User: The target is an MmcQ/YjbR family DNA-binding protein from Bacteroidota.

Target sequence: MIKFEEYQKMALSLAGATEQDHFDNPSFRVNNKIFGTYWEKDDKAMLRLSPEDQSVFCAYDENIFYPVKGKWGLQGATFVNLKLVKKKMFKDALNCAYNFMSKKSSPTAPKKKQSIR

Starting minibinder: QNFSPEEQFKLAMIMFNYFNKRGGSEEVLKKASKLLENRDFDGVRALAKENGLSVEEVDKVIKEFKQ

The two are predicted to dock like this:
Amino acid sequence: MIKFEEYQKMALSLAGATEQDHFDNPSFRVNNKIFGTYWEKDDKAMLRLSPEDQSVFCAYDENIFYPVKGKWGLQGATFVNLKLVKKKMFKDALNCAYNFMSKKSSPTAPKKKQSIR
Amino acid sequence: QNFSPEEQFKLAMIMFNYFNKRGGSEEVLKKASKLLENRDFDGVRALAKENGLSVEEVDKVIKEFKQ
Repeated sequence: MIKFEEYQKMALSLAGATEQDHFDNPSFRVNNKIFGTYWEKDDKAMLRLSPEDQSVFCAYDENIFYPVKGKWGLQGATFVNLKLVKKKMFKDALNCAYNFMSKKSSPTAPKKKQSIR
Repeated sequence: QNFSPEEQFKLAMIMFNYFNKRGGSEEVLKKASKLLENRDFDGVRALAKENGLSVEEVDKVIKEFKQ
């Protein structure tokens, strides 16, 4: 079981992580990209995992880790049941999402380096 | 005007969670997800109105991301 305040502390401890809130929907961001959000009604996190990492965590326990519906889930967005997840497993998933999103090129300018040659 | 892929993701997560928090049924959430995937913001506004949600709040968020 992970309380939101624990999640928040873990997320904000990561280098360059910031928090923004729209309509009581906290999001945690690195390089101005969301790597996680909190869904209060259901007491769950959403983590932006790589599709590869998503597959690993969902295979571990599909009652704890499951894809977001639609194209965003196909791209790796994954819900985490904060009532069921163990602290070590959640911290691992959170770090994976952070690392995935922190290494991603900005969606607004992904092609700059390729087009020179 | 078009939103960047990241802006689209941010808007979709905010709106989907907003519908979910206001007691949206599974059917409403599926409709919202489909509309947001297709960038049908007029449809999102109509869905909000049909479910007693604040169209003004929805419009403020959409305008922020369109500009």

All structures and binding changes here are computed predictions, not measurements.

How does the binder substitution p.Glu6Asp compare with the starting design?

Advisor: It is predicted to underperform the start, which remains the working design. Binder Glu6, in helix 1, rests against target Lys33, hydrogen-bonds to the backbone of target Ile34 and forms a salt bridge with target Arg48. Aspartate keeps the charge with less reach, but this variant cannot be placed reliably on the target, so the cause is uncertain.

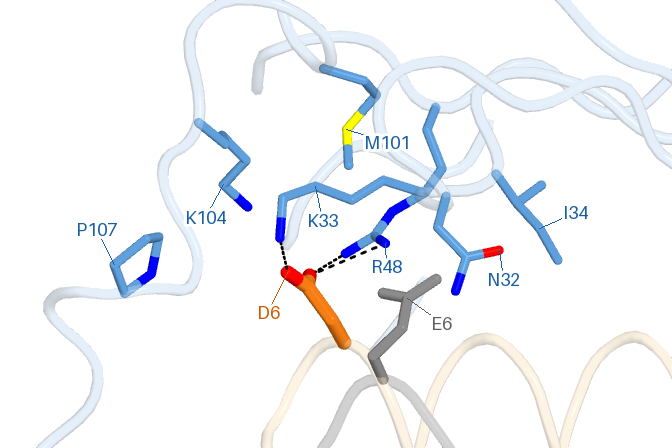
The site of p.Glu6Asp, with the old side chain gray, the new one orange and target residues, including Lys33, Ile34 and Arg48, blue. Dashes in these pictures mark polar contacts in a single prediction; the text follows the consensus of the predictions, so the two can differ.

User: What happens with p.Glu7Asp and p.Lys10Asp together?

Advisor: Predicted binding increases, and both enter the working design. In helix 1, binder Lys10 hydrogen-bonds to target Asn32 but sits near the like charge of target Arg29. Asp10 keeps only the contact with target Ile34. Binder Glu7 has no steady partner, whereas Asp7 forms a salt bridge with target Lys33. Binder Glu6 also trades its backbone hydrogen bond for a salt bridge with target Lys104. Acidic residues seem to suit this basic patch, though neither substitution can be credited alone.

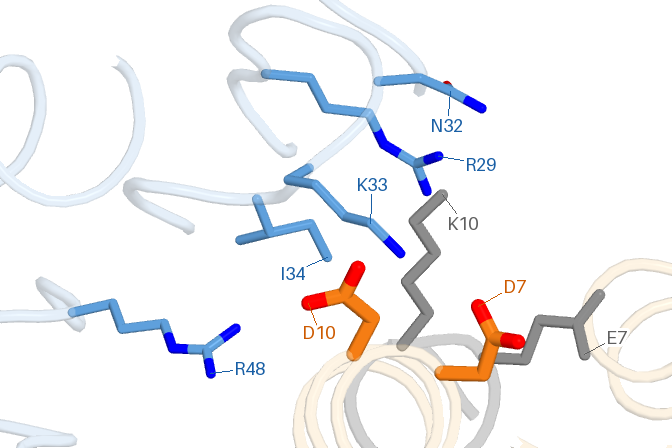
The substitutions p.Lys10Asp and p.Glu7Asp beside target Arg29, Asn32, Lys33 and Ile34.

User: Is p.Val61Asn harmful or helpful?

Advisor: Harmful, by prediction, so it is dropped. Binder Val61, in helix 4, lies against target His22 and Phe23. Asparagine touches only the latter, and binder Glu64 loses its hydrogen bond to target His22. A polar amide is probably a poorer partner for these rings.

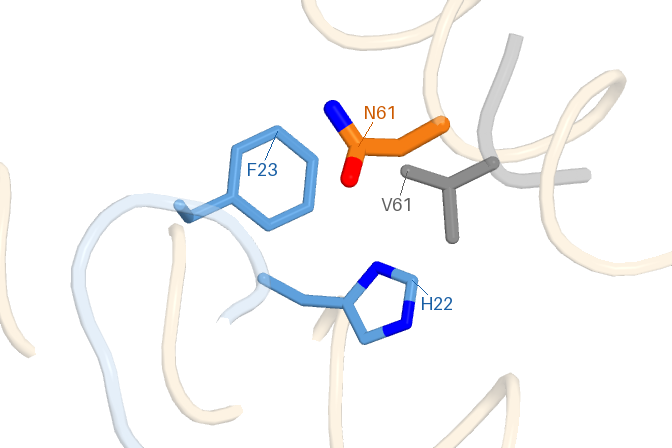
The substitution p.Val61Asn beside target His22 and Phe23.

User: Explain what p.Phe9Ser does.

Advisor: It impairs modelled binding and is not kept. Binder Phe9, in helix 1, nestles among target Arg48, Trp72, Gln75 and Ala77. Serine offers only a hydrogen bond to that arginine, and binder Glu6 loses its salt bridges. The small side chain likely leaves the pocket underfilled.

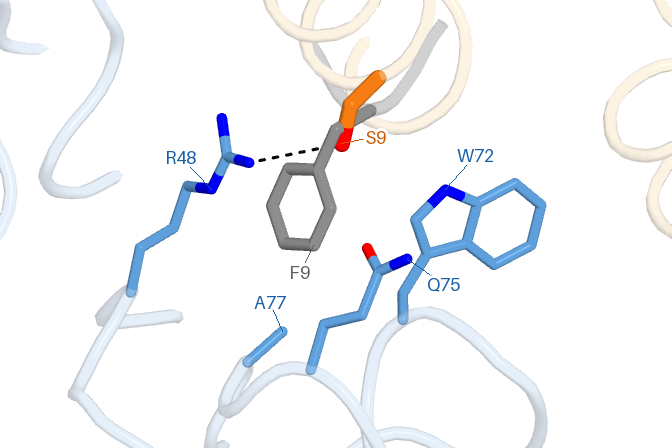
The substitution p.Phe9Ser among target Arg48, Trp72, Gln75 and Ala77.

User: How does p.Glu6Asp fare on the current working design?

Advisor: Here it is predicted to come out ahead, and it is carried forward. Like Glu6, binder Asp6 touches target Lys33 and forms salt bridges with target Arg48 and Lys104, although it no longer lies against the latter. No new contact explains the gain. The contrast with the first step suggests that the preferred length depends on the binder's neighboring residues, now Asp7 and Asp10.

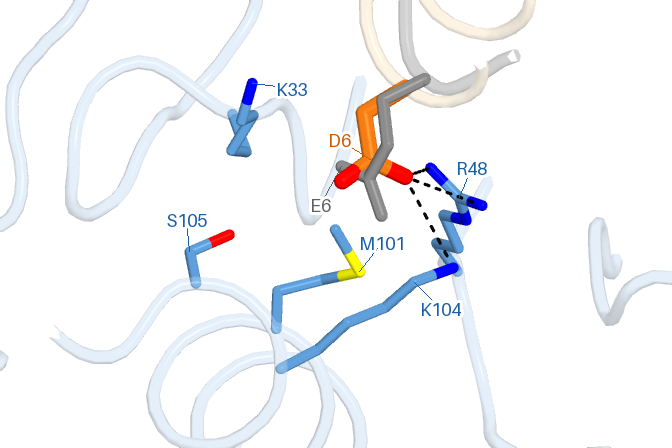
The substitution p.Glu6Asp near target Lys33, Arg48 and Lys104.

User: With that in place, what happens with p.Phe9Ser?

Advisor: Computed binding falls sharply, so phenylalanine stays. Its ring contacts target Arg48, Trp72 and Ala77, whereas serine only grazes the pocket. Binder Asp10 gains a salt bridge with target Arg48, but that apparently cannot replace the lost packing.

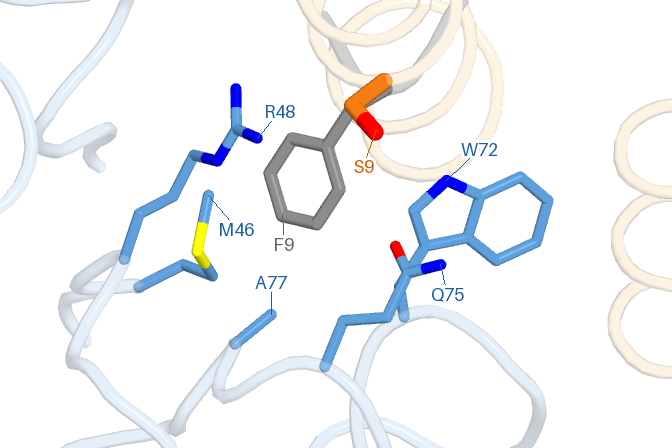
The substitution p.Phe9Ser with target Met46, Arg48, Trp72 and Ala77.

User: Does p.Ile14His help or harm the complex?

Advisor: It is predicted to do great harm and is discarded. Binder Ile14, in helix 1, fits against target His22, Phe23 and Ile34. The histidine variant has no trustworthy bound arrangement, so its contacts are unknown. A flat, polar ring may fit poorly where a branched hydrocarbon sits.

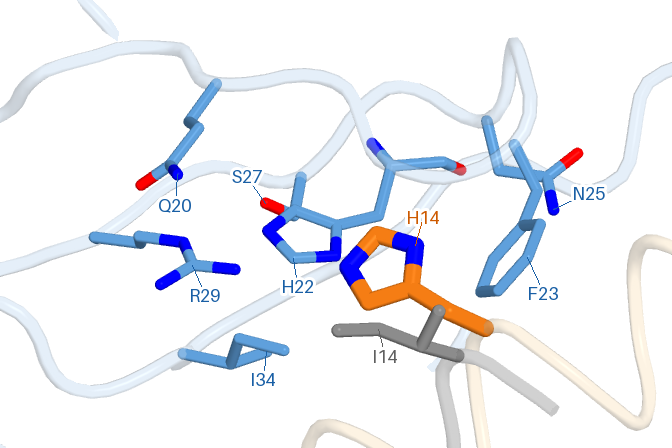
The substitution p.Ile14His near target His22, Phe23 and Ile34.

User: What does p.Phe9Tyr do to binding?

Advisor: It weakens predicted binding, leaving the working design unchanged. Tyrosine preserves the contacts with target Arg48, Trp72 and Ala77 and adds a hydrogen bond to that alanine's backbone. Taking the hydroxyl out of water may cost more than the bond repays.

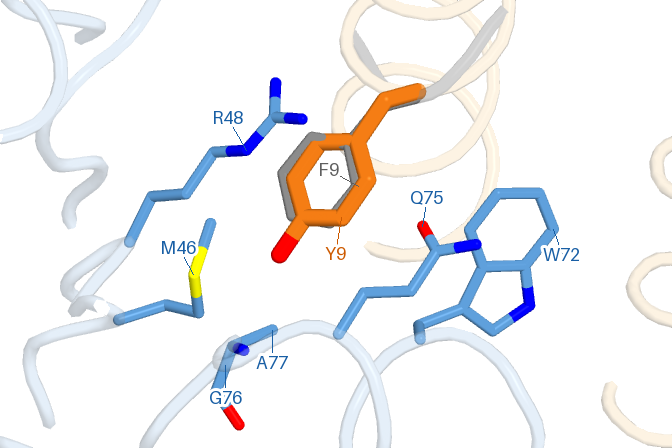
The substitution p.Phe9Tyr among target Arg48, Trp72 and Ala77.

User: Evaluate p.Phe9Trp against the working design.

Advisor: It is expected to underperform and is set aside. Tryptophan retains phenylalanine's partners, reaches target Met46 and hydrogen-bonds to target Gln75. These contacts do not explain the decline, though the larger ring may be harder to accommodate.

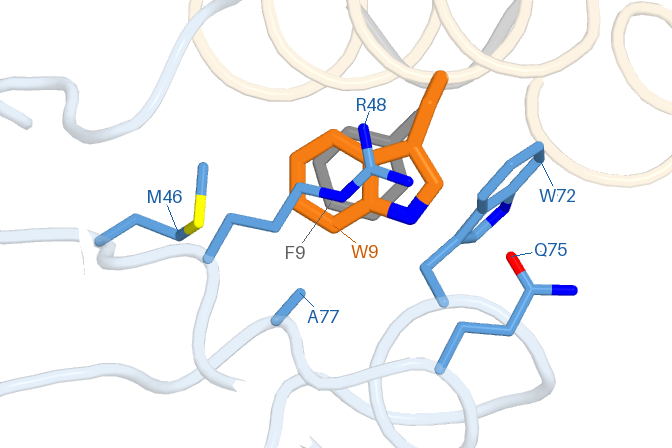
The substitution p.Phe9Trp among target Met46, Arg48, Trp72 and Gln75.

User: What happens if p.Ala12Gln and p.Glu57Ile go in together?

Advisor: Predicted binding decreases greatly, and neither is kept. Binder Ala12, in helix 1, sits against target Trp72, and glutamine adds a hydrogen bond there. In helix 4, binder Ile57 meets target Phe23, which Glu57 only brushes. However, binder Ile14 loses contact with target Phe23, and binder Lys21 and Ser33 lose hydrogen bonds to target Asn25 and Trp72, respectively. Either newcomer might displace its neighbors, and this step cannot separate them.

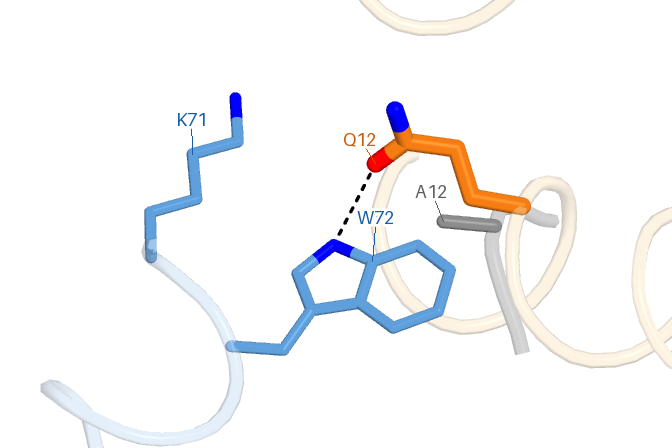
The substitution p.Ala12Gln beside target Lys71 and Trp72.

User: Is p.Val61Met harmful or helpful?

Advisor: Neither: the prediction is roughly neutral, and valine stays. Methionine likewise touches target His22 and Phe23. Around that phenylalanine, binder Arg22, Glu57 and Lys60 gain contacts while binder Ile14 and Lys21 lose them. Given the asparagine result, nonpolar character seems to matter more here than exact shape.

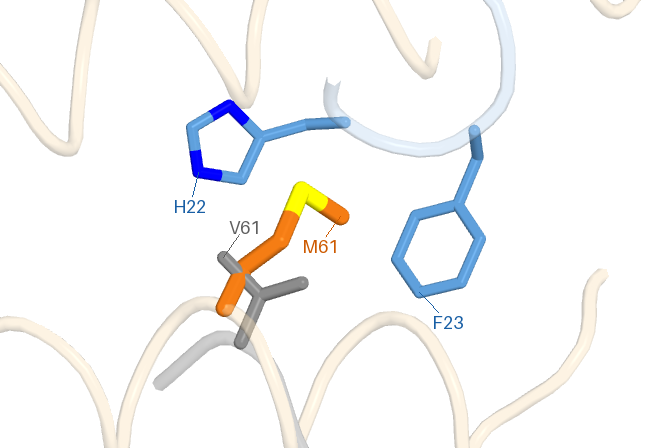
The substitution p.Val61Met beside target His22 and Phe23.

User: Explain the effect of p.Phe9Met.

Advisor: It impairs computed binding and is not adopted. Methionine keeps the contacts with target Arg48, Trp72 and Ala77 and adds target Gln75, but binder Met13 shifts off target Trp72. A flexible chain may fill this pocket less well than a rigid phenyl ring.

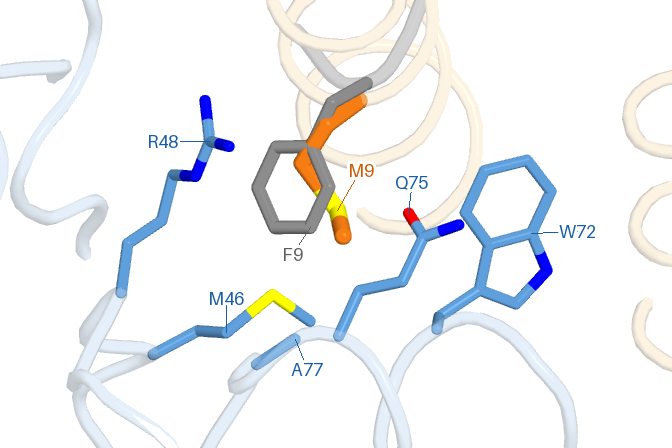
The substitution p.Phe9Met among target Arg48, Trp72, Gln75 and Ala77.

User: How does the pair p.Ser4Gln and p.Leu36Pro compare with the working design?

Advisor: It is predicted to fall far short, so both are dropped. Binder Ser4, in a loop, has no steady target contact, and binder Leu36, in helix 2, only skims target Trp72. The variant yields no reliable placement. Proline lacks the backbone hydrogen that a helix needs and could disturb the fold, but its effect is not isolated.

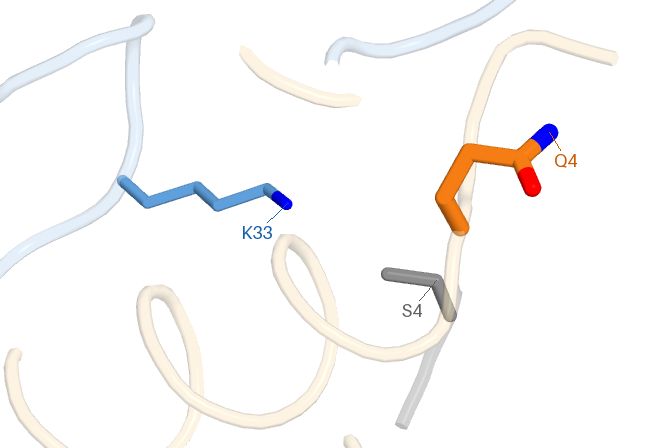
The substitution p.Ser4Gln near target Lys33.

User: What happens to binding with p.Glu26Asp?

Advisor: Modelled binding increases, and the substitution joins the working design. Binder Glu26, in helix 2, forms a salt bridge with target Lys69, which the shorter Asp26 hardly reaches. The contacts do not account for this improvement.

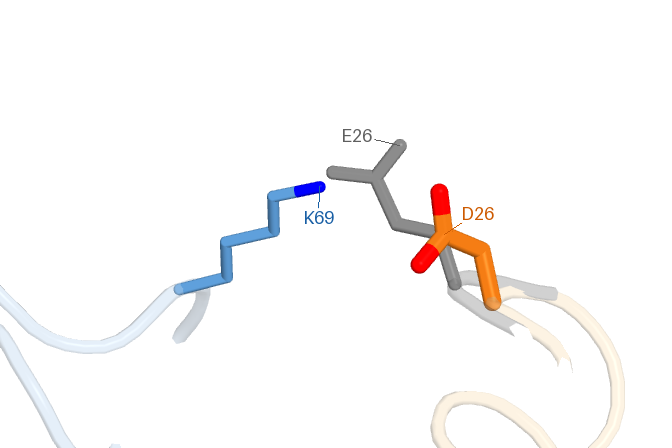
The substitution p.Glu26Asp near target Lys69.

User: Is combining p.Phe9Ser with p.Phe16Leu harmful or helpful?

Advisor: Harmful in the prediction, so the pair is rejected. Binder Ser9 replaces packing against target Met46, Arg48, Gln75 and Ala77 with a hydrogen bond to that glutamine. Further along helix 1, binder Phe16 touches target Trp39 and Trp72, while Leu16 touches only the former. Earlier steps cast suspicion on serine, but leucine's share cannot be read from this pair.

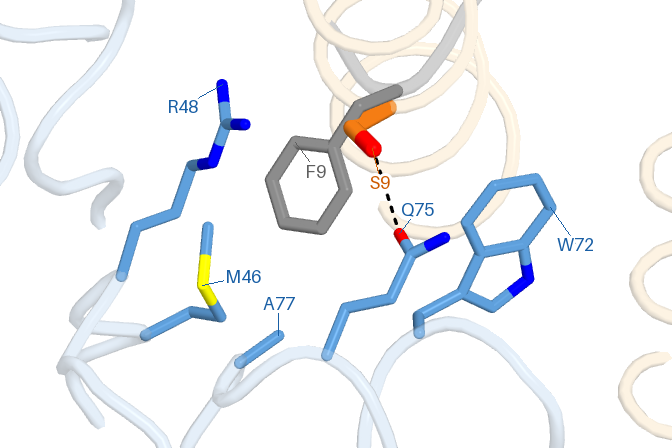
The substitution p.Phe9Ser among target Met46, Arg48, Gln75 and Ala77.

User: Explain what p.Phe16Leu does alone.

Advisor: It greatly enhances predicted binding and is kept. Leucine again holds target Trp39 and releases target Trp72, which now gains contacts with binder Phe9 and Glu37. The smaller side chain may let that tryptophan settle against these partners. This also points to serine as the liability in the previous step.

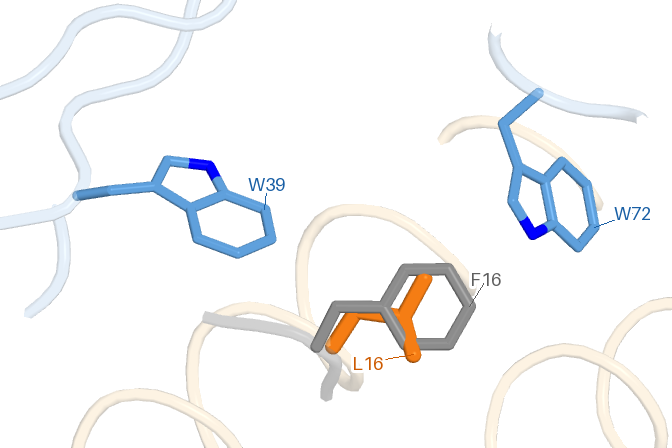
The substitution p.Phe16Leu beside target Trp39 and Trp72.

User: Which design is best overall?

Advisor: The one carrying p.Glu6Asp, p.Glu7Asp, p.Lys10Asp, p.Phe16Leu and p.Glu26Asp. It is predicted to bind far better than the start, with a confidently modelled interface.

Final sequence: QNFSPDDQFDLAMIMLNYFNKRGGSDEVLKKASKLLENRDFDGVRALAKENGLSVEEVDKVIKEFKQ

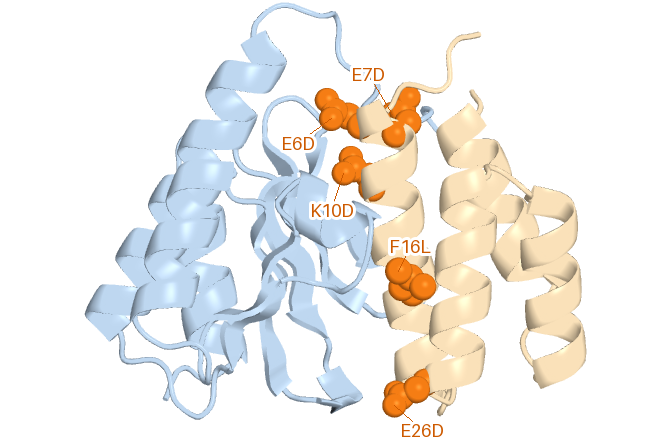
The whole final complex, with the target pale blue, the binder pale orange and side chains that differ from the start as orange spheres.

User: What does this target want from a binder?

Advisor: The predictions favor an interface carried mainly by helix 1, with acidic residues near its start facing the basic patch around target Lys33, Arg48 and Lys104. Aspartates at binder positions 6, 7 and 10 do best as a set, since Asp6 helps only with the other two present.

In the middle, they favor closely fitted nonpolar side chains on the binder: Phe9 in the pocket by target Arg48 and Trp72, Ile14 against target His22, Phe23 and Ile34, and leucine over phenylalanine at position 16 against target Trp39. Binder Ala12 and Met13 also cover target Trp72, while binder Asn17, Asn20 and Lys21 supply polar contacts whose importance is untested. Beyond helix 1, valine or methionine suits binder position 61, and aspartate is preferred at 26 for no evident reason.

The predictions disfavor serine, methionine, tyrosine or tryptophan at binder position 9, histidine at 14 and asparagine at 61. Binder Gln12 with Ile57, and Gln4 with Pro36, are disfavored as pairs. Where a nonpolar side chain already fits, they favor keeping it over adding a hydrogen bond.